# Edits to a minibinder against a periplasmic pilus chaperone

The target was a periplasmic pilus exported chaperone from Pseudomonadota. Its binding site comprised exposed strands, neighboring loops and a helical stretch near the N-terminus.

Target sequence: MSYKLSCPMLVSTALMAQLTTASLTAHASVTPDRTRLVFNESDKSISVTLRNNNEKLPYLAQSWLEDEKGNKITSPLAVLPPVQRIDAMMNGQVKIQALPDIHTLPSDRESLFYYNVREIPPKSGKANTLQIALQTRIKLFWRPKALEKIDMRNRGSLRSHSRAAARTIPSITRRRTTSSSAMPAHRRKG

Starting 64-residue binder: MKITEKELKNAKEVHIELRDGKLIVYFDGREYVFELENAGKIFAALQSASQEDRVRILLAVLNQ

Folding the sequences together gives this model.
């Protein structure tokens, strides 16, 4: 369901006032170190650095992968750990590794996946205090070896031509109701 | 939609995602998609906001 939100002048002013106030506060989110990921077939794994930008509080970071249609997957790529604690202003590491099923992917084009991380704020000491979490979703391309070798050869003499190798289906549908049943109880157990 | 701060604070689960220039709010097991002109700026503000300021920003978005 979508709300049609025209920005009436009064609402826009209120949002701008909130934005100004927010810019004076401490950073609070867990963020990955990149905006896209590439997994070359020659890689056994890749890593992502997560940063907890909150100055005072530890956060949990929940990670998972999706296929190009937005379905949660556990193969042919796996992410570890699925949940981790990151102390205030510290980094955490996430490893993405290939599973045997990876060999079922096309060898003549990249395959599109998504990496997701959702922060889980610590519980407040106050009863009935809402904690709002942010989720970051970035593209993850699996690149077969044939395309990797072409890219390496082109670095010294010709610039990359990988436009033809990047075939993506338009991104994904919205979801209407109940959050994915694959994820609901996957809070970090602390 | 109209929601009070008290009603929002009673929610079991709230999280927010920026996807394709839209804010997606997951609230009480439901997904709401907001096509706002300033979605990216709003999400950046949420990233740097305290939890109390996030509540205020989200109330403004939800009550539009």
């Amino acid at each position: 369901m979508s709300y049609k939100l025209s920005c009436p002048m009064l609402v826009s002013t209120a949002l701008m006032a909130q934005l100004t106030t927010a810019s004076l506060t401490a950073h609070a989110s867990v963020t990955p170190d990149r905006t896209r990921l590439v997994f070359n077939e020659s890689d056994k794994s890749i890593s992502v650095t997560l940063r907890n930008n909150n100055e005072k509080l530890p956060y949990l970071a929940q990670s998972w992968l999706e296929d190009e249609k937005g379905n949660k997957i556990t193969s042919p790529l796996a992410v570890l750990p699925p949940v981790q604690r990151i102390d205030a202003m510290m980094n955490g590491q996430v490893k993405i590794q290939a599973l045997p099923d990876i060999h079922t992917l096309p060898s003549d084009r990249e395959s599109l996946f998504y990496y997701n991380v959702r922060e889980i704020p610590p519980k407040s000491g106050k009863a009935n205090t809402l904690q709002i979490a942010l989720q970051t979703r970035i593209k993850l391309f699996w690149r077969p070896k044939a395309l990797e070798k072409i890219d390496m050869r082109n670095r010294g003499s010709l610039r990359s031509h990988s436009r033809a190798a990047a075939r993506t289906i338009p991104s994904i549908t919205r979801r209407r109701t109940t959050s994915s049943s694959a994820m609901p109880a996957h809070r970090r157990k602390g | 939609m109209k929601i009070t701060e008290k009603e929002l604070k009673n929610a079991k689960e709230v999280h927010i995602e920026l996807r394709d220039g839209k804010l997606i709010v997951y609230f009480d097991g439901r997904e709401y998609v907001f096509e706002l002109e300033n979605a990216g700026k709003i999400f950046a503000a949420l990233q740097s906001a305290s939890q109390e300021d996030r509540v205020r920003i989200l109330l403004a978005v939800l009550n539009q």

All structures and binding outcomes were computed from modeled complexes, and none was measured. Each round edited the working design, the best binder up to that point.

## Round 1. H15S+V33F

Versus the working design, H15S+V33F was predicted to bind about equally well and was not kept. In the binder's first strand, S15 still lay against target A133 but lost the histidine's hydrogen bond and packing with target R118, suggesting that these were dispensable. Binder F33, like the valine, only grazed the target's N-terminus.

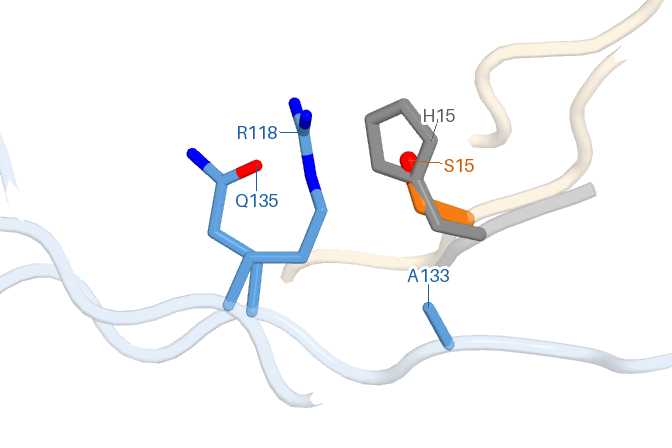
H15S near target R118, A133 and Q135, with the old side chain gray, the new one orange and target residues blue. These views use one predicted model apiece and draw its polar contacts as dashes; only those that persist from model to model count as bonds in the text.

## Round 2. Y32I+Q51F

The predicted effect of Y32I+Q51F on binding was strongly unfavorable, and the pair was dropped. Binder I32 lost the tyrosine's contact with target Y3. In the binder's third helix, Q51 had packed against target Q131 and I132 and hydrogen-bonded to the I132 backbone. Phenylalanine cannot form that bond and met target T129 instead. Either loss could have been responsible.

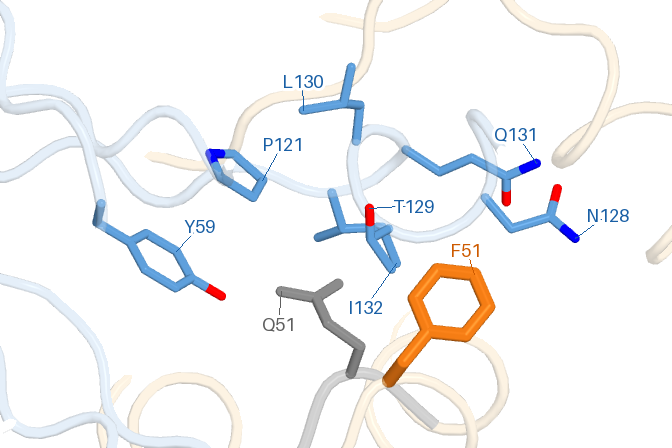
Q51F with target T129, Q131 and I132.

## Round 3. V33A+S48L

In the model, V33A+S48L performed on par with the working design, which was retained. Binder A33 gave up a marginal contact with target Y3. L48, in the binder's second helix, lost a backbone hydrogen bond to target T25 and merely brushed that loop. Both positions appeared peripheral.

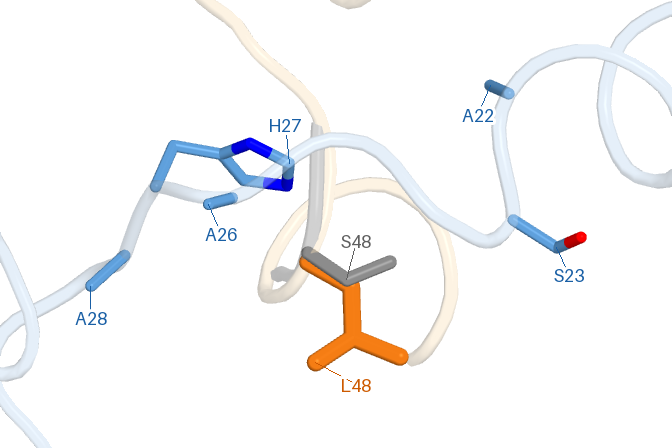
S48L near target A22, A26 and H27.

## Round 4. L58M+A60K

Predicted binding after L58M+A60K was essentially unchanged, and neither edit was kept. Both lay in the binder's third helix, where M58 touched target I132 more lightly than leucine had, and K60 only skimmed target L15 and Q18. Looser packing here seemed tolerable.

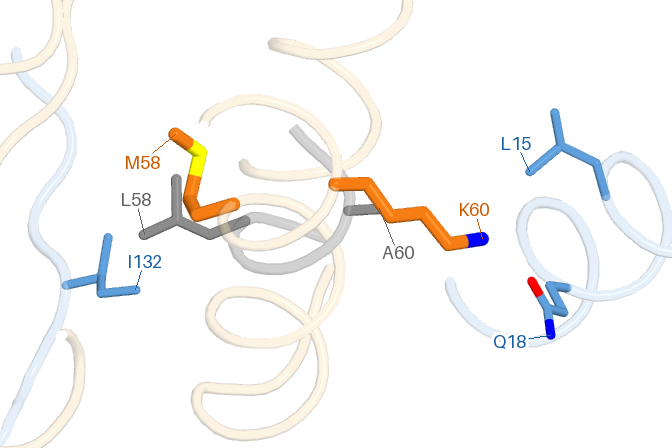
L58M and A60K with target L15, Q18 and I132.

## Round 5. F43M+Q51L

F43M+Q51L was predicted to impair binding and was discarded. Binder M43 kept little of the phenylalanine's packing against target L134. Binder L51 met target P121 and lost the hydrogen bond to the I132 backbone. Together with round 2, this suggested a need for a polar side chain at position 51, although neither round isolated it.

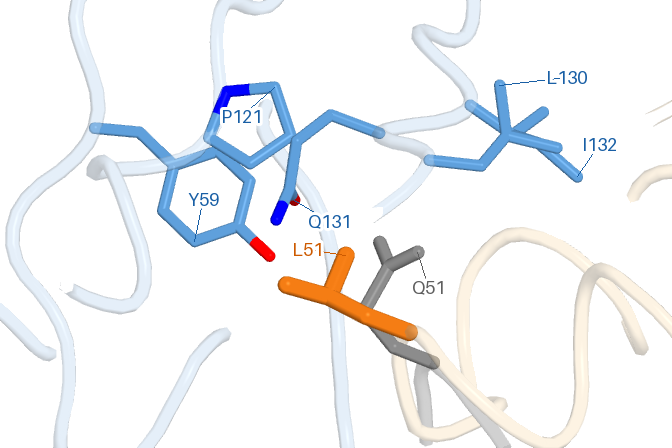
Q51L with target P121, Q131 and I132.

## Round 6. E13L+E17I

Versus the working design, E13L+E17I was probably the stronger binder in the model, and it became the new working design. Binder L13 traded a salt bridge with target R118 for packing against P121 and Q131, while I17 kept the glutamate's contacts with target Q135 and R137. Binder K12 and V14 gained backbone hydrogen bonds to target Q131. This longer strand pairing may have outweighed the lost salt bridge and V14's lost packing.

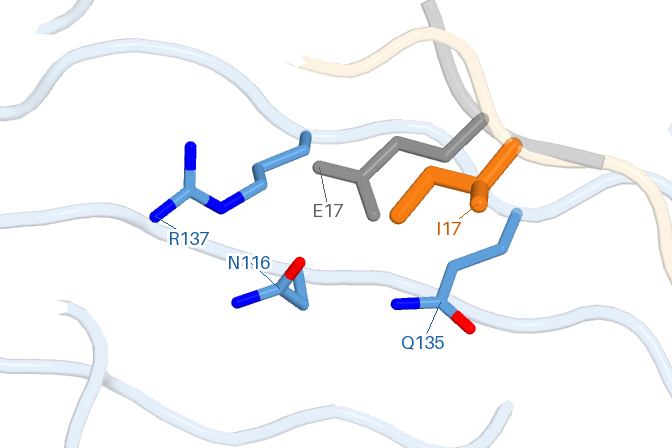
E17I with target N116, Q135 and R137.

## Round 7. I16V+S48K

The computed effect of I16V+S48K on binding was neutral, so the working design stood. The shorter binder V16 stopped packing against target I132 and L134 but preserved backbone hydrogen bonds to A133 and Q135, which perhaps mattered more. Binder K48 only grazed the target loop around T25.

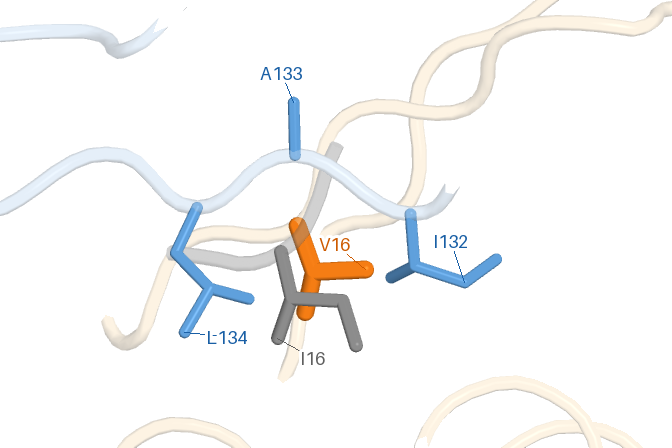
I16V with target I132, A133 and L134.

## Round 8. L13Y+L46V

L13Y+L46V was predicted to perform far worse than the working design and was rejected. Binder Y13 still contacted target P121 and Q131, and binder V46 still met target L134, so the contacts did not explain the loss. Tyrosine may have been too bulky, or valine too short.

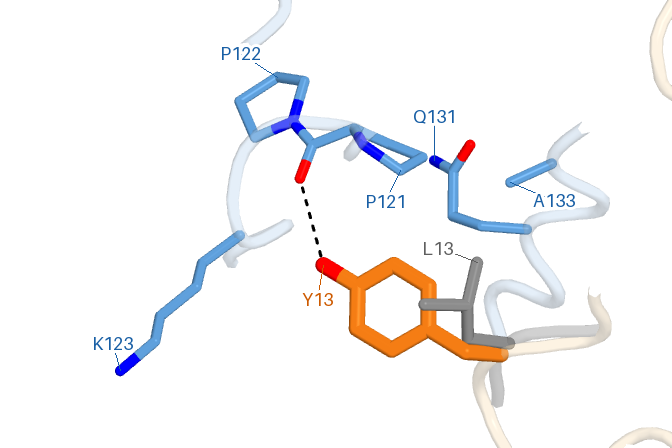
L13Y with target P121, K123 and Q131.

## Round 9. E31I+L58V

Modeled binding after E31I+L58V was reduced, and the pair was set aside. Binder position 31 had no stable target contact before or after, and V58 still packed against target I132. Binder I17 lost contact with target R137, but other contacts formed, leaving the cause unclear.

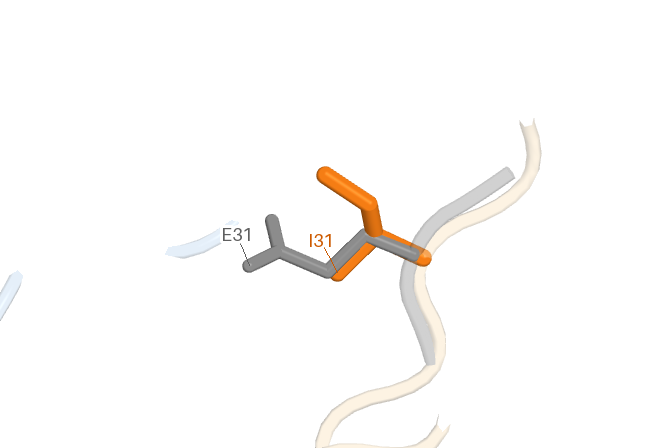
E31I, with the old binder overlaid on the new pose and no target residue close enough to draw.

## Round 10. K9Y+Y26E

K9Y+Y26E was predicted to improve binding and was carried forward. In the binder's first helix, Y9 packed against target N128 and L130, which lysine had only grazed. In its second strand, E26 formed a salt bridge with target R118, where tyrosine had made no lasting contact. The broader ring surface and the charge pairing could each have contributed.

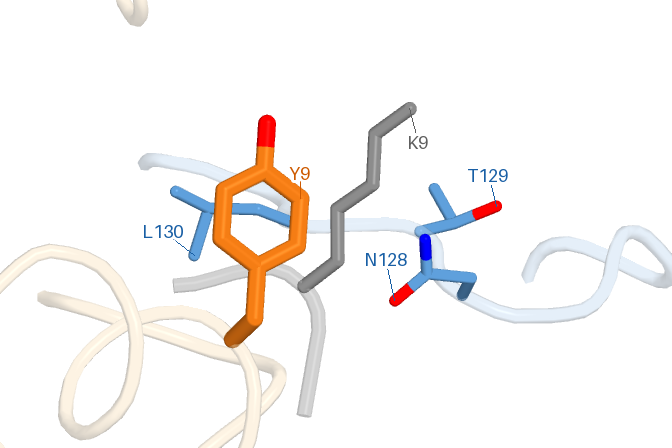
K9Y with target N128, T129 and L130.

## Round 11. K12G+H15F

Versus the working design, K12G+H15F was expected to be the stronger binder and replaced it. Binder G12 kept the backbone hydrogen bond to target Q131, which needs no side chain. Binder F15 packed against target R118 and A133, whereas histidine by then met only R118. The nonpolar ring plausibly covered this surface better, though glycine may also have eased the turn into the strand.

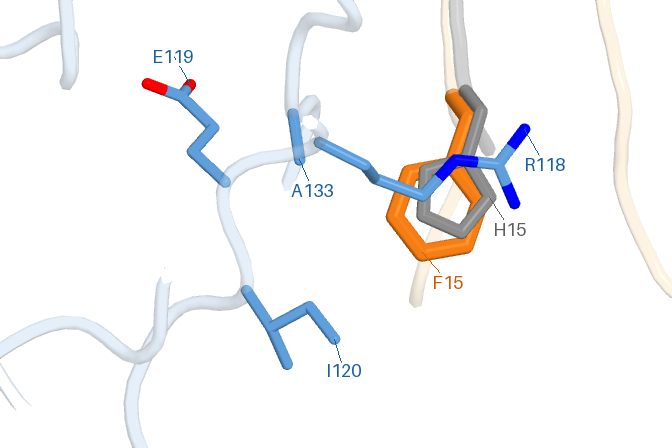
H15F with target R118, I120 and A133.

## Round 12. L46I+A49E

L46I+A49E was computed to be neutral for binding and was not adopted. Binder I46 touched target I132 and L134 lightly, in place of leucine's firmer contact with L134. Binder E49, in a loop, stayed marginal beside target A22. Position 46 apparently accepted a branched side chain of leucine's size.

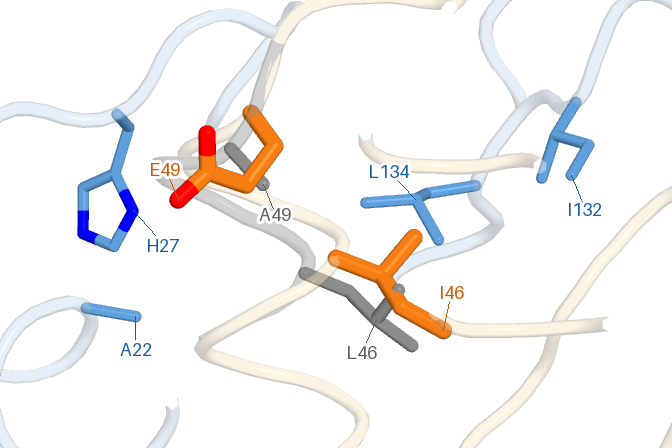
L46I and A49E with target A22, H27, I132 and L134.

## Round 13. F15L+S48T

In the model, F15L+S48T performed worse than the working design and was dropped. Binder L15 still met target R118 and A133 and added L134, while binder T48 barely reached target H27. However, the pose shifted and binder E26 lost its salt bridge to R118. Since position 48 had tolerated other edits, removal of the ring was the likelier cause.

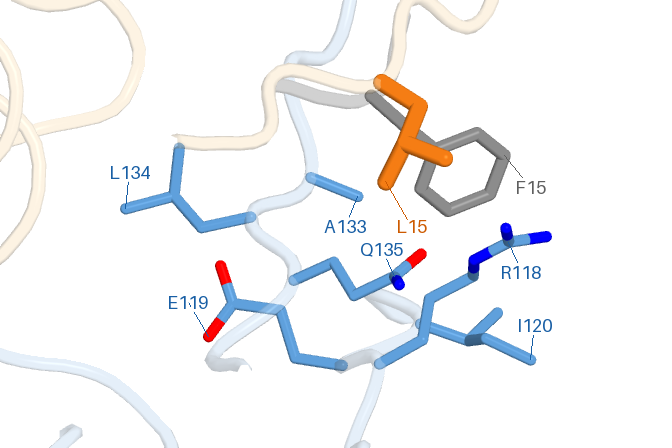
F15L with target R118, A133 and L134.

## Round 14. D53M+A60M

Predicted binding after D53M+A60M was about the same, and the working design remained. Binder M53 packed against target A22 as aspartate had, and M60 sat more closely against target L15 and Q18. Extra nonpolar contact with this target helix brought no evident benefit.

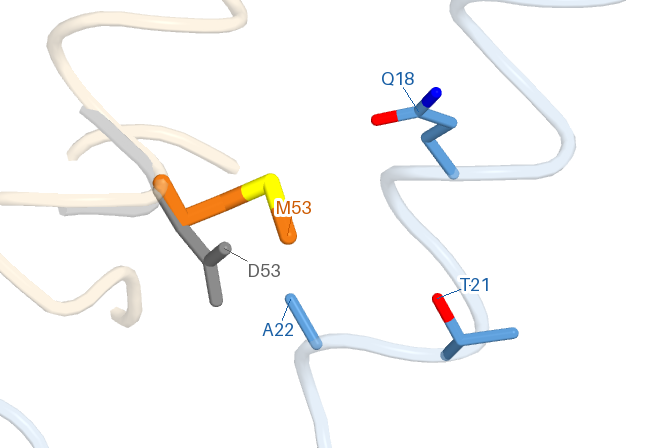
D53M with target Q18, T21 and A22.

## Round 15. I16E+L18Q

I16E+L18Q was predicted to impair binding severely and was rejected. No reliable pose emerged, so new contacts could not be assigned. Binder I16 had packed against target I132 within the paired strand, while L18 had only brushed target Q135 and R137. A charge on this nonpolar face was probably costly, and either edit may have disturbed the binder's fold.

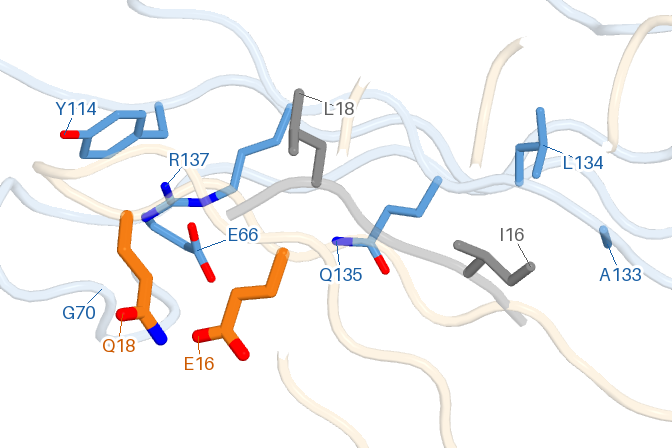
I16E+L18Q overlaid on the earlier design's pose, with target A133, L134, Q135 and R137.

## Round 16. F15Y+R54K

Versus the working design, F15Y+R54K was predicted to be an equally good binder and was not kept. Binder Y15 preserved ring packing against target R118 and A133. Binder K54 lost the salt bridge to target E119 and the hydrogen bond to the I132 backbone. It still packed against I132 and L134 and gained a hydrogen bond to target S29, which may have compensated.

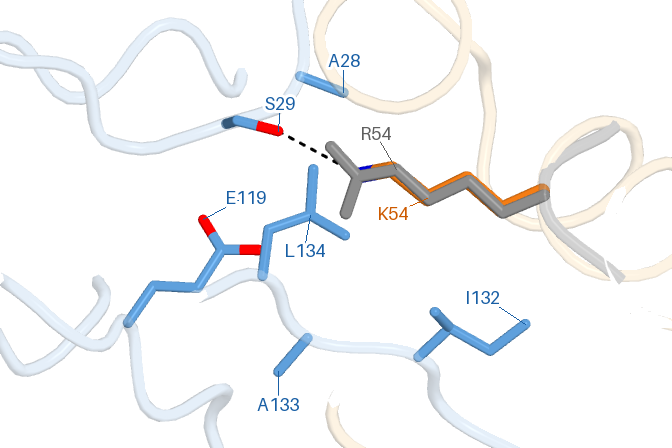
R54K with target S29, E119, I132 and L134.

## Final design and what the predictions favored

The best design, from round 11, carried K9Y+K12G+E13L+H15F+E17I+Y26E. It was predicted to bind far better than the starting design, with a confidently modeled interface.

Final sequence: MKITEKELYNAGLVFIILRDGKLIVEFDGREYVFELENAGKIFAALQSASQEDRVRILLAVLNQ

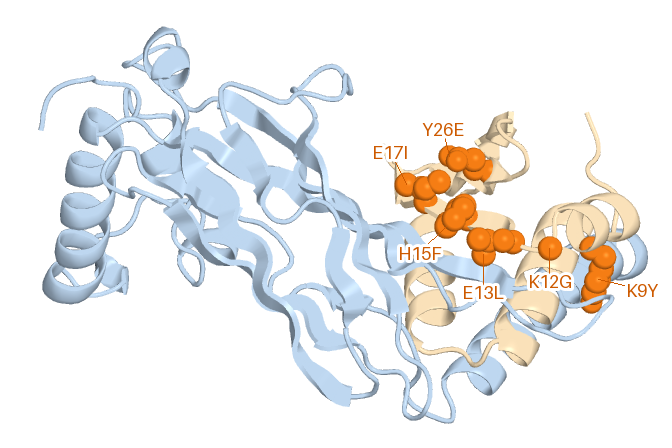
The final complex, with the target pale blue, the binder pale orange and side chains differing from the start as orange spheres.

The predictions favored a binder strand that paired through the backbones of residues 12, 14 and 16 with target Q131, A133 and Q135. Its preferred side chains were leucine at 13 against target P121, an aromatic ring at 15 over R118 and A133, isoleucine or valine at 16, and isoleucine at 17 against Q135. Alongside it, binder Y9 covered target L130 and binder E26 paired with target R118.

From the binder's helices, the models favored nonpolar F43, L46 and L58 against target I132 and L134, with Q51 hydrogen-bonding to the I132 backbone and a long basic residue at 54. Binder positions 33, 49, 53 and 60 appeared permissive.

Because edits came in pairs, individual preferences remained inferences. The predictions argued most strongly against polar replacements at binder positions 16 and 18, nonpolar residues at 51, and tyrosine at 13 combined with valine at 46.